Scientist: How does a nanobody grip a helical surface where small threonines and alanines sit among charged side chains, a valine and a tyrosine? That is the problem at this site on EspC, an excreted virulence factor from Nocardia.

The target sequence is: MAPTAAQISVALAALRTQATGWAERATTTADLATEVVTYKYTEREAGLFDGFIDEYDKVIDLLAARLKEGELAFKEIARTLNTVAGVYEQEDLAREHELRNLY

The starting nanobody is: QVQLVESGGGVVQPGRSLRLSCAASGFTSDIDFMGWYRQAPGKQRELVASIFVSGNRINYADSVKGRFTISRDNSKNTMYLQMNSLKPEDTAVYYCATITATEGSYSPYWGQGTQVTVSS

Backbone model:
Amino acid sequence: MAPTAAQISVALAALRTQATGWAERATTTADLATEVVTYKYTEREAGLFDGFIDEYDKVIDLLAARLKEGELAFKEIARTLNTVAGVYEQEDLAREHELRNLY
Amino acid sequence: QVQLVESGGGVVQPGRSLRLSCAASGFTSDIDFMGWYRQAPGKQRELVASIFVSGNRINYADSVKGRFTISRDNSKNTMYLQMNSLKPEDTAVYYCATITATEGSYSPYWGQGTQVTVSS
């Protein structure tokens, strides 16, 4: 039994709503990655030796890189969900056209 | 070559306004962060105002909220800091800072600074 148009509409909306949510998570992660890098602009107090500061900056770069990877993964999830919704919509339209009587 | 050039500094009386500009050139990647920092004599450098572009998030230091406004023109090459109701405590060198992102890396840039002096 084929799903109704209303059932298809609800399913597509749900997929697209989830895709939007993951895109928003990607944006938040991108902002966090950038914010972590801004800690390099903060002047460090006297008493910290240069070797420690250099190691701290390497940790900043590592964290920013890991957050960038997370952003990209979240964008891929969003893209995948939108692609699935689009494929499902096109398959339904193709079946609808085949069943639609041009007689 | 990436360059950040600040302008608009000067000497003003308390209560007056100044508008700082930061002109960015030579950028080949998107700018993800634009900010103003300041350093007064004998004090640590502090954030004044910033824009995180991806989320369109604007932040201000508590000491300048309601008096300063950061903005960016539509061309994305110039950032402004409108400084109203200036106080002697705002006297500092003001620096423009940016961060650009490329694949897997972040590049911070820093301007040379412009002096703002608020005195009667």

Colleague: It has to cover the nonpolar patches while satisfying the polar groups between them. All structures and binding effects here are computed, and none has been checked by experiment. Numbering runs sequentially along each chain, without an antibody scheme. At the start, the binder's CDR2 loop faces target Asp31 and Glu35, CDR1 lies over Thr34 and Thr38, and CDR3 and the framework gather around Tyr41.

Scientist: What happens with Ala97Ile and Ile99Trp, both in the binder's CDR3?

Colleague: That variant ranks far lower than the start. Ala97 originally rests against target Tyr41, while Ile99 spans Thr34, Val37, Thr38 and Tyr41. With both enlarged, no reliable binding arrangement emerges. Crowding is plausible, but neither change can be blamed alone.

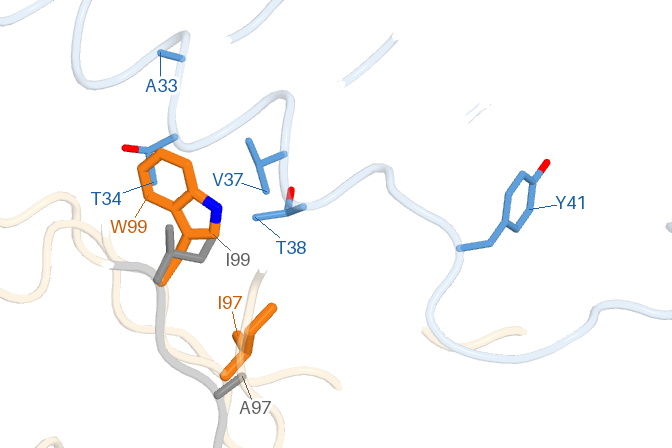
Ile99Trp and Ala97Ile are shown with old side chains in gray, new ones in orange, and target Ala33, Thr34, Val37, Thr38 and Tyr41 in blue. These views use one predicted model apiece and draw its polar contacts as dashes; the discussion ignores those that don't recur across predictions.

Scientist: And Phe52Tyr in CDR2 together with Ala97Trp?

Colleague: Predicted affinity decreases sharply. Binder Phe52 lies against target Thr34, Glu35 and Thr38, and the variant has no dependable placement. Tyrosine adds a hydroxyl that needs a partner, while tryptophan adds bulk beside target Tyr41. Either could be responsible.

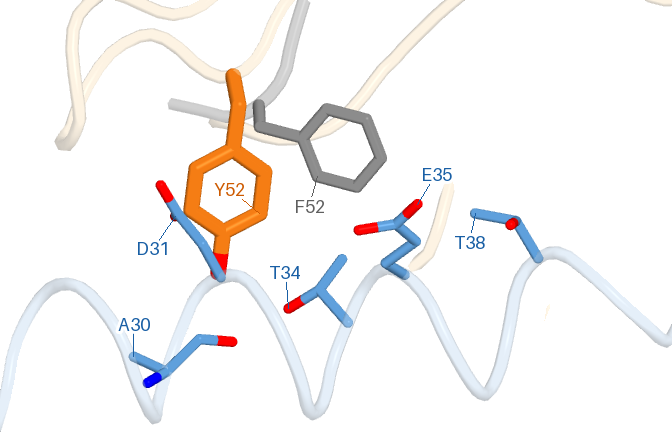
Phe52Tyr is overlaid on the earlier design's pose, near target Asp31, Thr34, Glu35 and Thr38.

Scientist: What about Phe52Pro alone?

Colleague: It ranks far lower, and the binder's position becomes uncertain. Proline removes the broad ring that covers the target's threonines and also constrains the backbone, so both packing and loop shape may suffer.

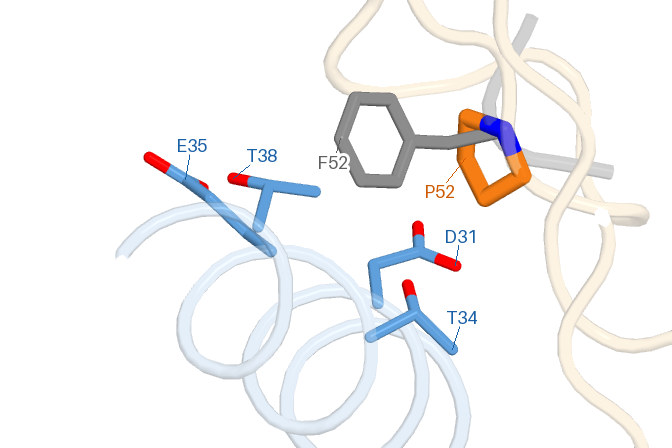
Phe52Pro appears beside target Asp31, Thr34, Glu35 and Thr38.

Scientist: How does Ala97Ile fare with Tyr106Asn, also in CDR3?

Colleague: The pair ranks far below the start. Binder Tyr106 reaches across target Ala33, Val37, Ala64 and Lys68, a patch that a short, polar asparagine would probably cover poorly. The variant has no convincing fit, though the added bulk at position 97 could also account for that.

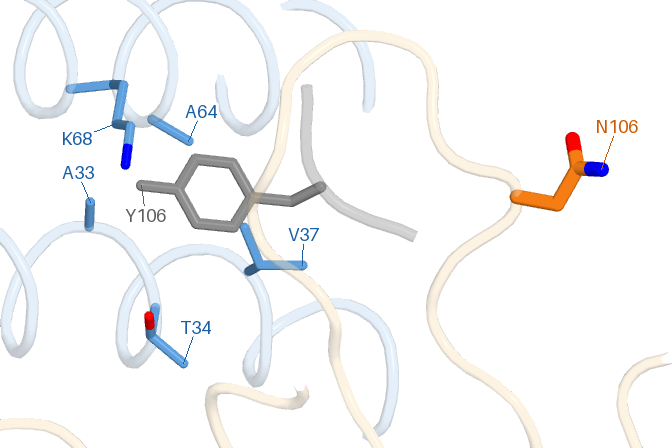
Tyr106Asn is superimposed on the earlier pose, with target Ala33, Val37, Ala64 and Lys68.

Scientist: Suppose CDR3 takes Gly104Asp and Tyr106Arg.

Colleague: There is a large decrease in predicted affinity, with no trustworthy bound structure. Arginine puts a flexible, charged chain where a ring meets mostly nonpolar target surface. Binder Gly104 has no lasting contact, but replacing it could restrict the loop. The two effects cannot be separated.

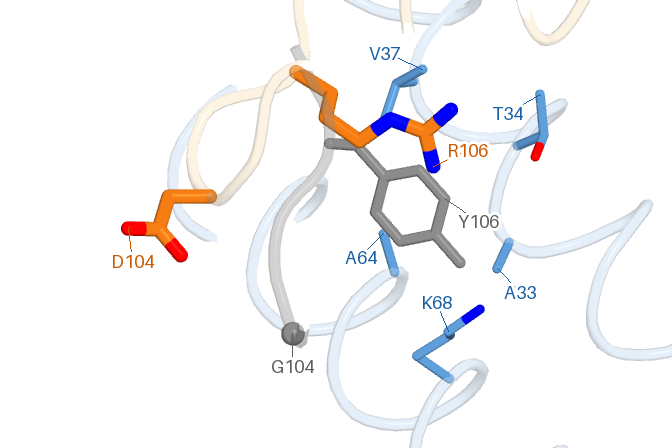
Tyr106Arg and Gly104Asp are drawn with target Ala33, Val37, Ala64 and Lys68.

Scientist: What does Arg57Lys do in CDR2?

Colleague: It ranks lower, so the start remains the running best. Binder Arg57 forms a salt bridge with target Glu35, whereas the lysine variant cannot be placed with confidence. Since both are positive, the reach and hydrogen-bonding geometry of arginine's guanidinium group may matter as well as its charge.

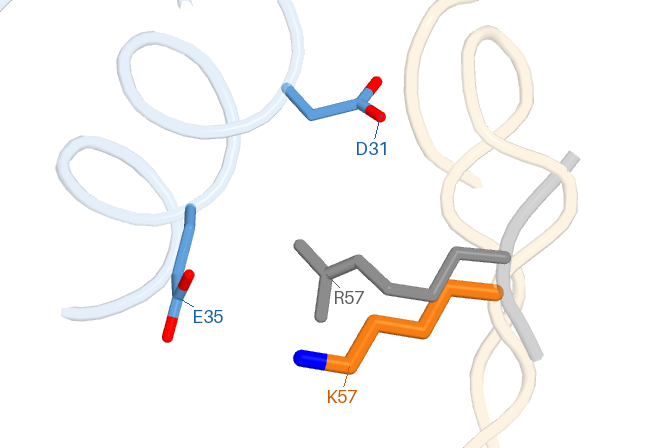
Arg57Lys is shown near target Asp31 and Glu35.

Scientist: And Ser54Ala, in the same loop?

Colleague: Predicted affinity increases, and this variant becomes the running best. Binder Ser54 only grazes target Thr27, Ala30 and Asp31, while Ala54 makes a backbone hydrogen bond to Asp31. A methyl group cannot form that bond itself, so removing the hydroxyl presumably lets the main chain settle against the carboxylate.

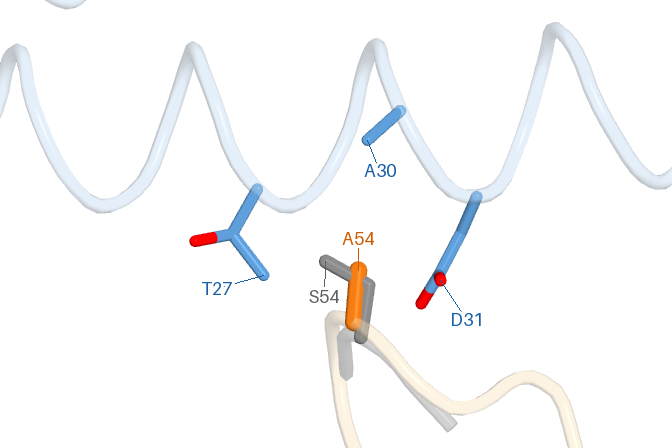
Ser54Ala appears with target Thr27, Ala30 and Asp31.

Scientist: With Ala54 carried forward, what follows from Phe33Trp in CDR1?

Colleague: The variant ranks far lower. In the running best, Phe33 sits on target Thr34 and Thr38, but with tryptophan no clear binding mode appears. Both side chains are aromatic, which suggests that the larger indole does not suit the space.

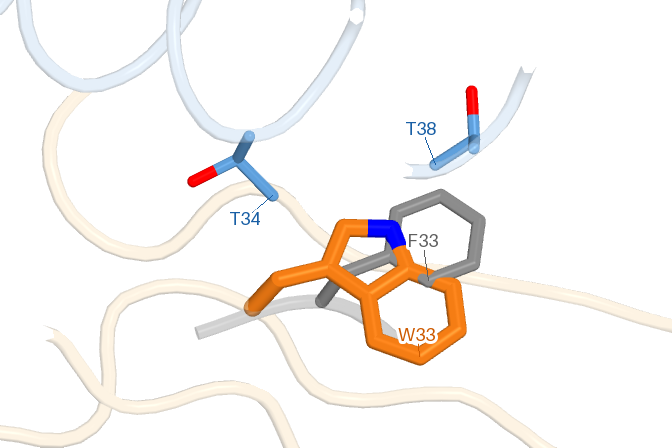
Phe33Trp is shown beside target Thr34 and Thr38.

Scientist: How about Asp30Ser in CDR1 with Ser105Gly in CDR3?

Colleague: This ranks higher, and both changes join Ala54 in the running best. Neither position touches the target consistently, before or after, although a hydrogen bond appears elsewhere, between binder Gln39 and target Glu43. Shedding a negative charge near an acidic site or loosening CDR3 might help, but the local contacts give no explanation, and neither change is isolated.

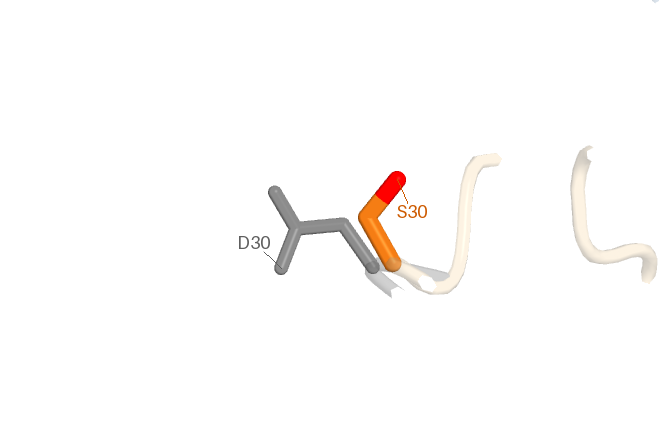
Asp30Ser is shown with no target residue close enough to draw.

Scientist: What comes of Gly104Asp with Ser107Pro in CDR3?

Colleague: Predicted affinity decreases greatly, and the complex is no longer well defined. Neither original residue holds a steady contact, so lost side-chain interactions do not explain it. Removing a glycine and adding a proline may distort the loop that presents binder Tyr106.

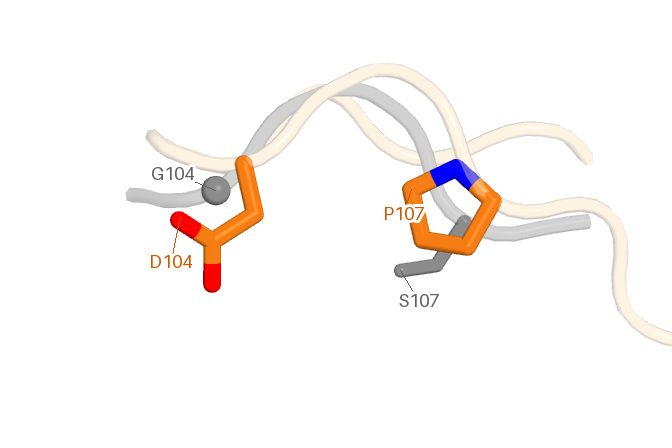
Ser107Pro and Gly104Asp are shown without any target residue in drawing range.

Scientist: And Arg57Tyr in CDR2?

Colleague: It ranks far below the running best and lacks a reliable placement. Neutral tyrosine cannot keep the salt bridge to target Glu35. Taken with the lysine variant, this suggests that the position needs both the charge and the shape of arginine.

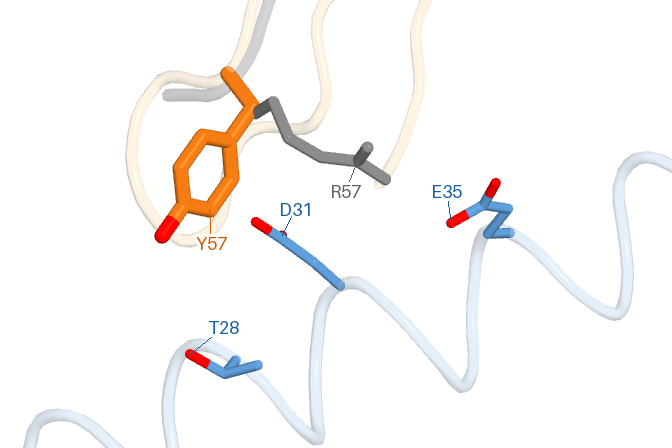
Arg57Tyr is laid over the earlier pose, near target Thr28, Asp31 and Glu35.

Scientist: What is the effect of Gly55Thr, nearby in that loop?

Colleague: Predicted affinity decreases steeply. The backbone of binder Gly55 hydrogen-bonds to target Asp31, and threonine leaves the binding geometry unresolved. Glycine allows backbone angles that a branched residue resists, so the turn may depend on it.

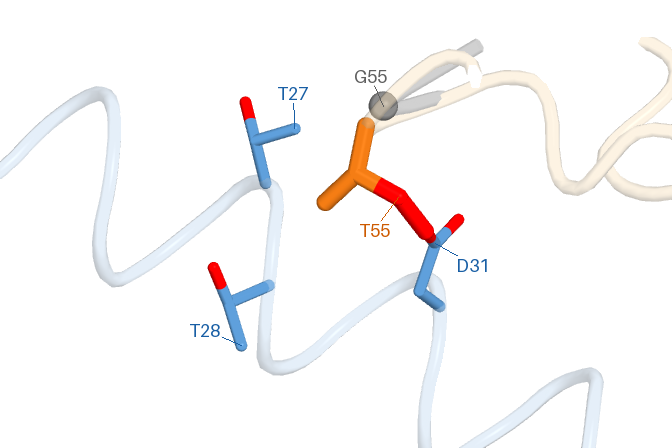
Gly55Thr is drawn with target Thr27, Thr28 and Asp31.

Scientist: Where does Val53His, also in CDR2, rank?

Colleague: Far lower. Valine and histidine alike only brush target Asp31, but the hydrogen bond between binder Gln39 and target Glu43 disappears. An indirect shift is possible, though the contacts at position 53 do not account for so large an effect.

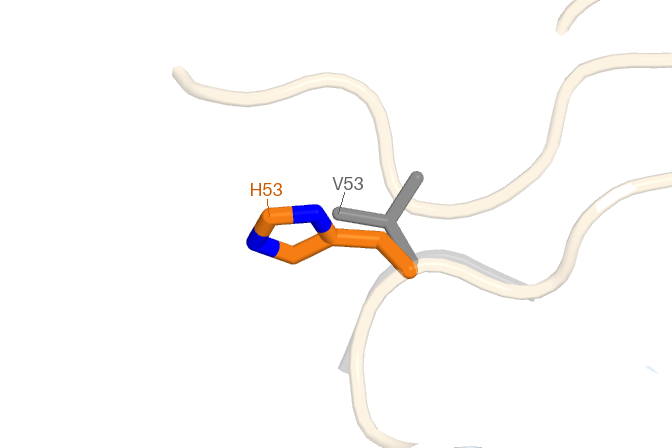
Val53His appears with no target residue near enough to include.

Scientist: What about Pro108Phe in CDR3?

Colleague: That variant ranks much lower. Binder Pro108 rests on target Tyr41, whereas Phe108 meets Val37, Asp61 and Ala64, with the nanobody sitting differently. The new contacts apparently do not make up for disturbing the original arrangement around Tyr41.

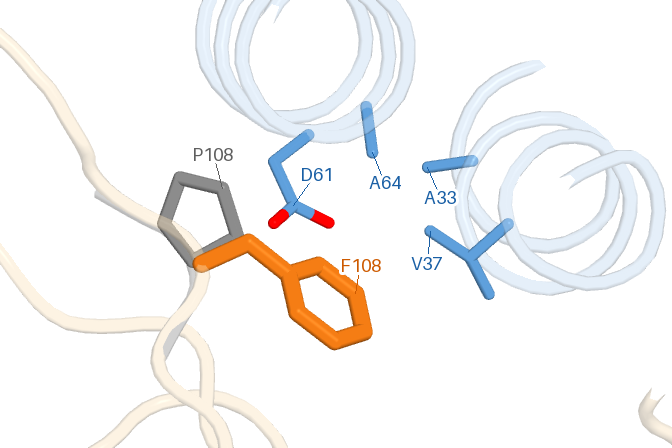
Pro108Phe is shown with the old binder laid onto the new pose, near target Ala33, Val37, Asp61 and Ala64.

Scientist: And Ile99Pro in the same loop?

Colleague: It brings a large decrease in predicted affinity. Ile99 in the running best covers target Val37, Thr38 and Tyr41, and the proline variant finds no credible fit. Proline offers less nonpolar reach and could also bend the backbone next to binder Thr98, which hydrogen-bonds to target Tyr41.

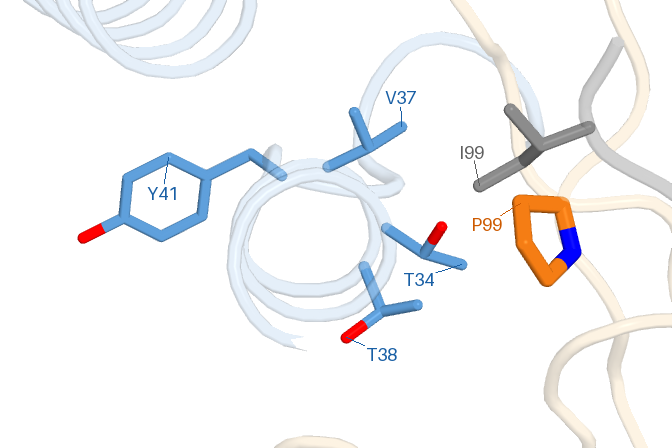
Ile99Pro appears beside target Thr34, Val37, Thr38 and Tyr41.

Scientist: How does Phe33Asp fare in CDR1?

Colleague: It ranks far lower, with no settled position on the target. In the running best, Phe33 lies against target Thr38 and Tyr41. Aspartate removes that ring and brings a charge that is costly to bury. Alongside the tryptophan result, this points to a need for a nonpolar side chain of a particular size.

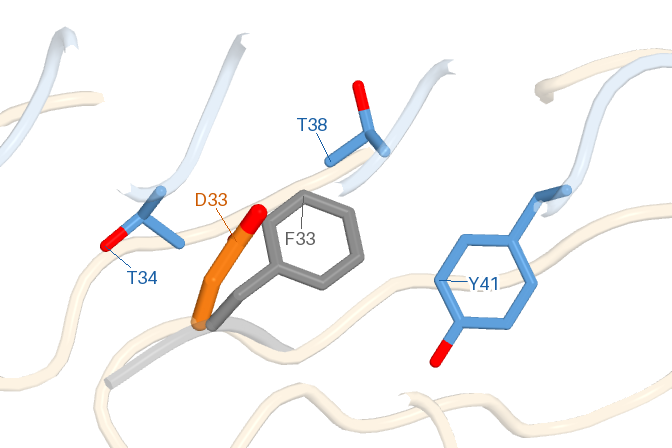
Phe33Asp is overlaid on the earlier pose, with target Thr34, Thr38 and Tyr41.

Scientist: Suppose CDR1 takes Asp32Pro and Phe33Tyr together.

Colleague: Predicted affinity decreases sharply. Binder Asp32 makes only glancing contact with target Thr34, while Phe33 engages Thr38 and Tyr41, and after the changes no contacts can be assigned reliably. Proline might reshape the loop, or the added hydroxyl might fit poorly. This variant cannot tell us which.

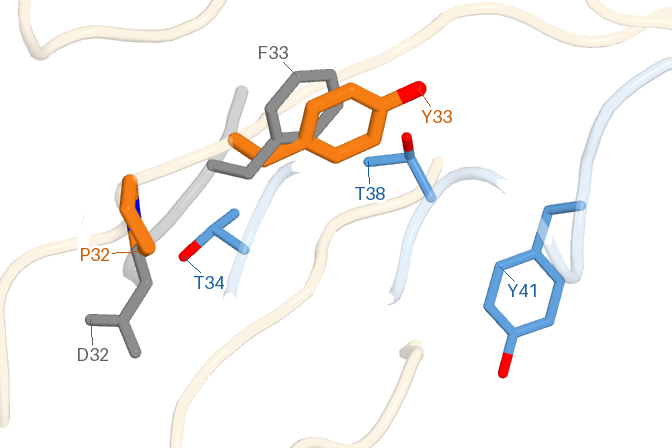
Phe33Tyr and Asp32Pro are drawn near target Thr34, Thr38 and Tyr41.

Scientist: What does Asp32Glu do by itself?

Colleague: The variant ranks far lower. The faint contact with target Thr34 gives way to an uncertain complex. Glutamate carries the same charge farther out, perhaps into an unfavorable spot, but such a marginal contact explains little.

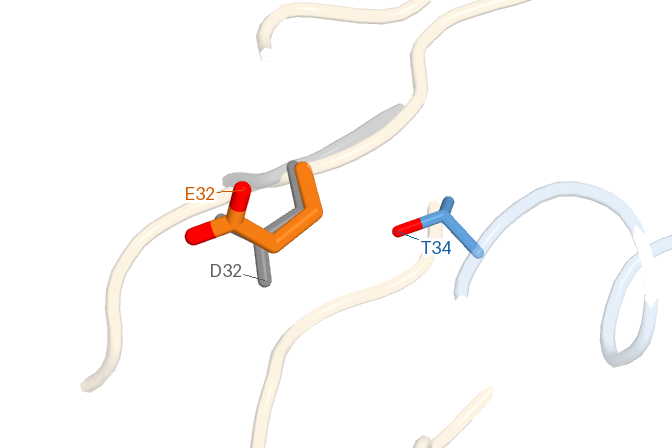
Asp32Glu is superimposed on the earlier pose, beside target Thr34.

Scientist: And Asp32Thr?

Colleague: Predicted affinity increases, and the change is kept. Where aspartate hardly reaches target Thr34, binder Thr32 both hydrogen-bonds to it and nestles against it. Each threonine offers a hydroxyl and a methyl group, so this short, neutral side chain probably matches its partner better than either acid does.

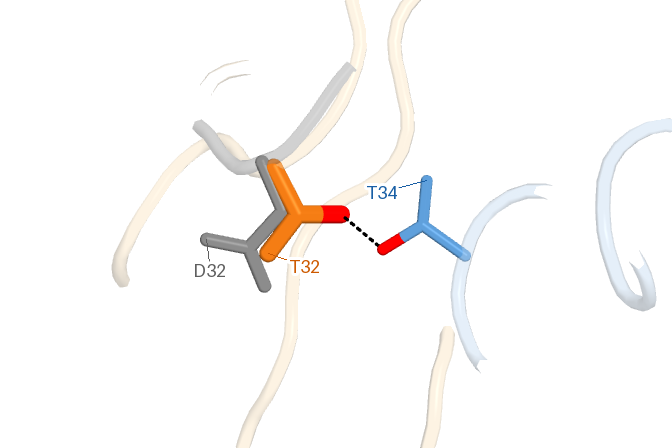
Asp32Thr is shown next to target Thr34.

Scientist: Which design ranks highest overall?

Colleague: The one carrying Asp30Ser, Asp32Thr, Ser54Ala and Ser105Gly. It ranks far higher than the start, and its interface is predicted with moderate confidence.

Its sequence is: QVQLVESGGGVVQPGRSLRLSCAASGFTSSITFMGWYRQAPGKQRELVASIFVAGNRINYADSVKGRFTISRDNSKNTMYLQMNSLKPEDTAVYYCATITATEGGYSPYWGQGTQVTVSS

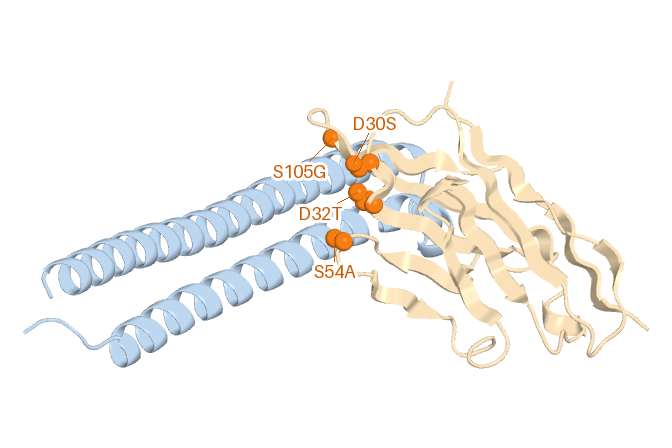
The whole final complex shows the target in pale blue and the binder in pale orange, with side chains that differ from the start as orange spheres.

Scientist: What does this target want from a binder, then?

Colleague: The predictions favor a close-fitting, largely nonpolar enclosure for target Tyr41. Binder Phe33, Tyr37, Ala97, Ile99, Pro108 and Trp110 supply it, with backbone hydrogen bonds from Thr98 and Tyr109. Phenylalanines at binder positions 33 and 52 cover target Thr34 and Thr38, and binder Tyr106 covers target Val37 and Ala64. Framework Gln44 and Arg45 extend the interface to target Glu45.

On the polar side, they favor arginine at binder position 57 for target Glu35, threonine at 32 for target Thr34, and alanine and glycine at 54 and 55, whose backbones meet target Asp31. Binder Ser30 and Gly105 are supported only as a pair.

They argue against proline at binder positions 52 and 99, a larger ring or an acid at 33, glutamate at 32, and the bulkier replacements at 53, 55 and 108. Keeping 97 small and 106 aromatic also looks prudent, although that evidence comes only from combined changes.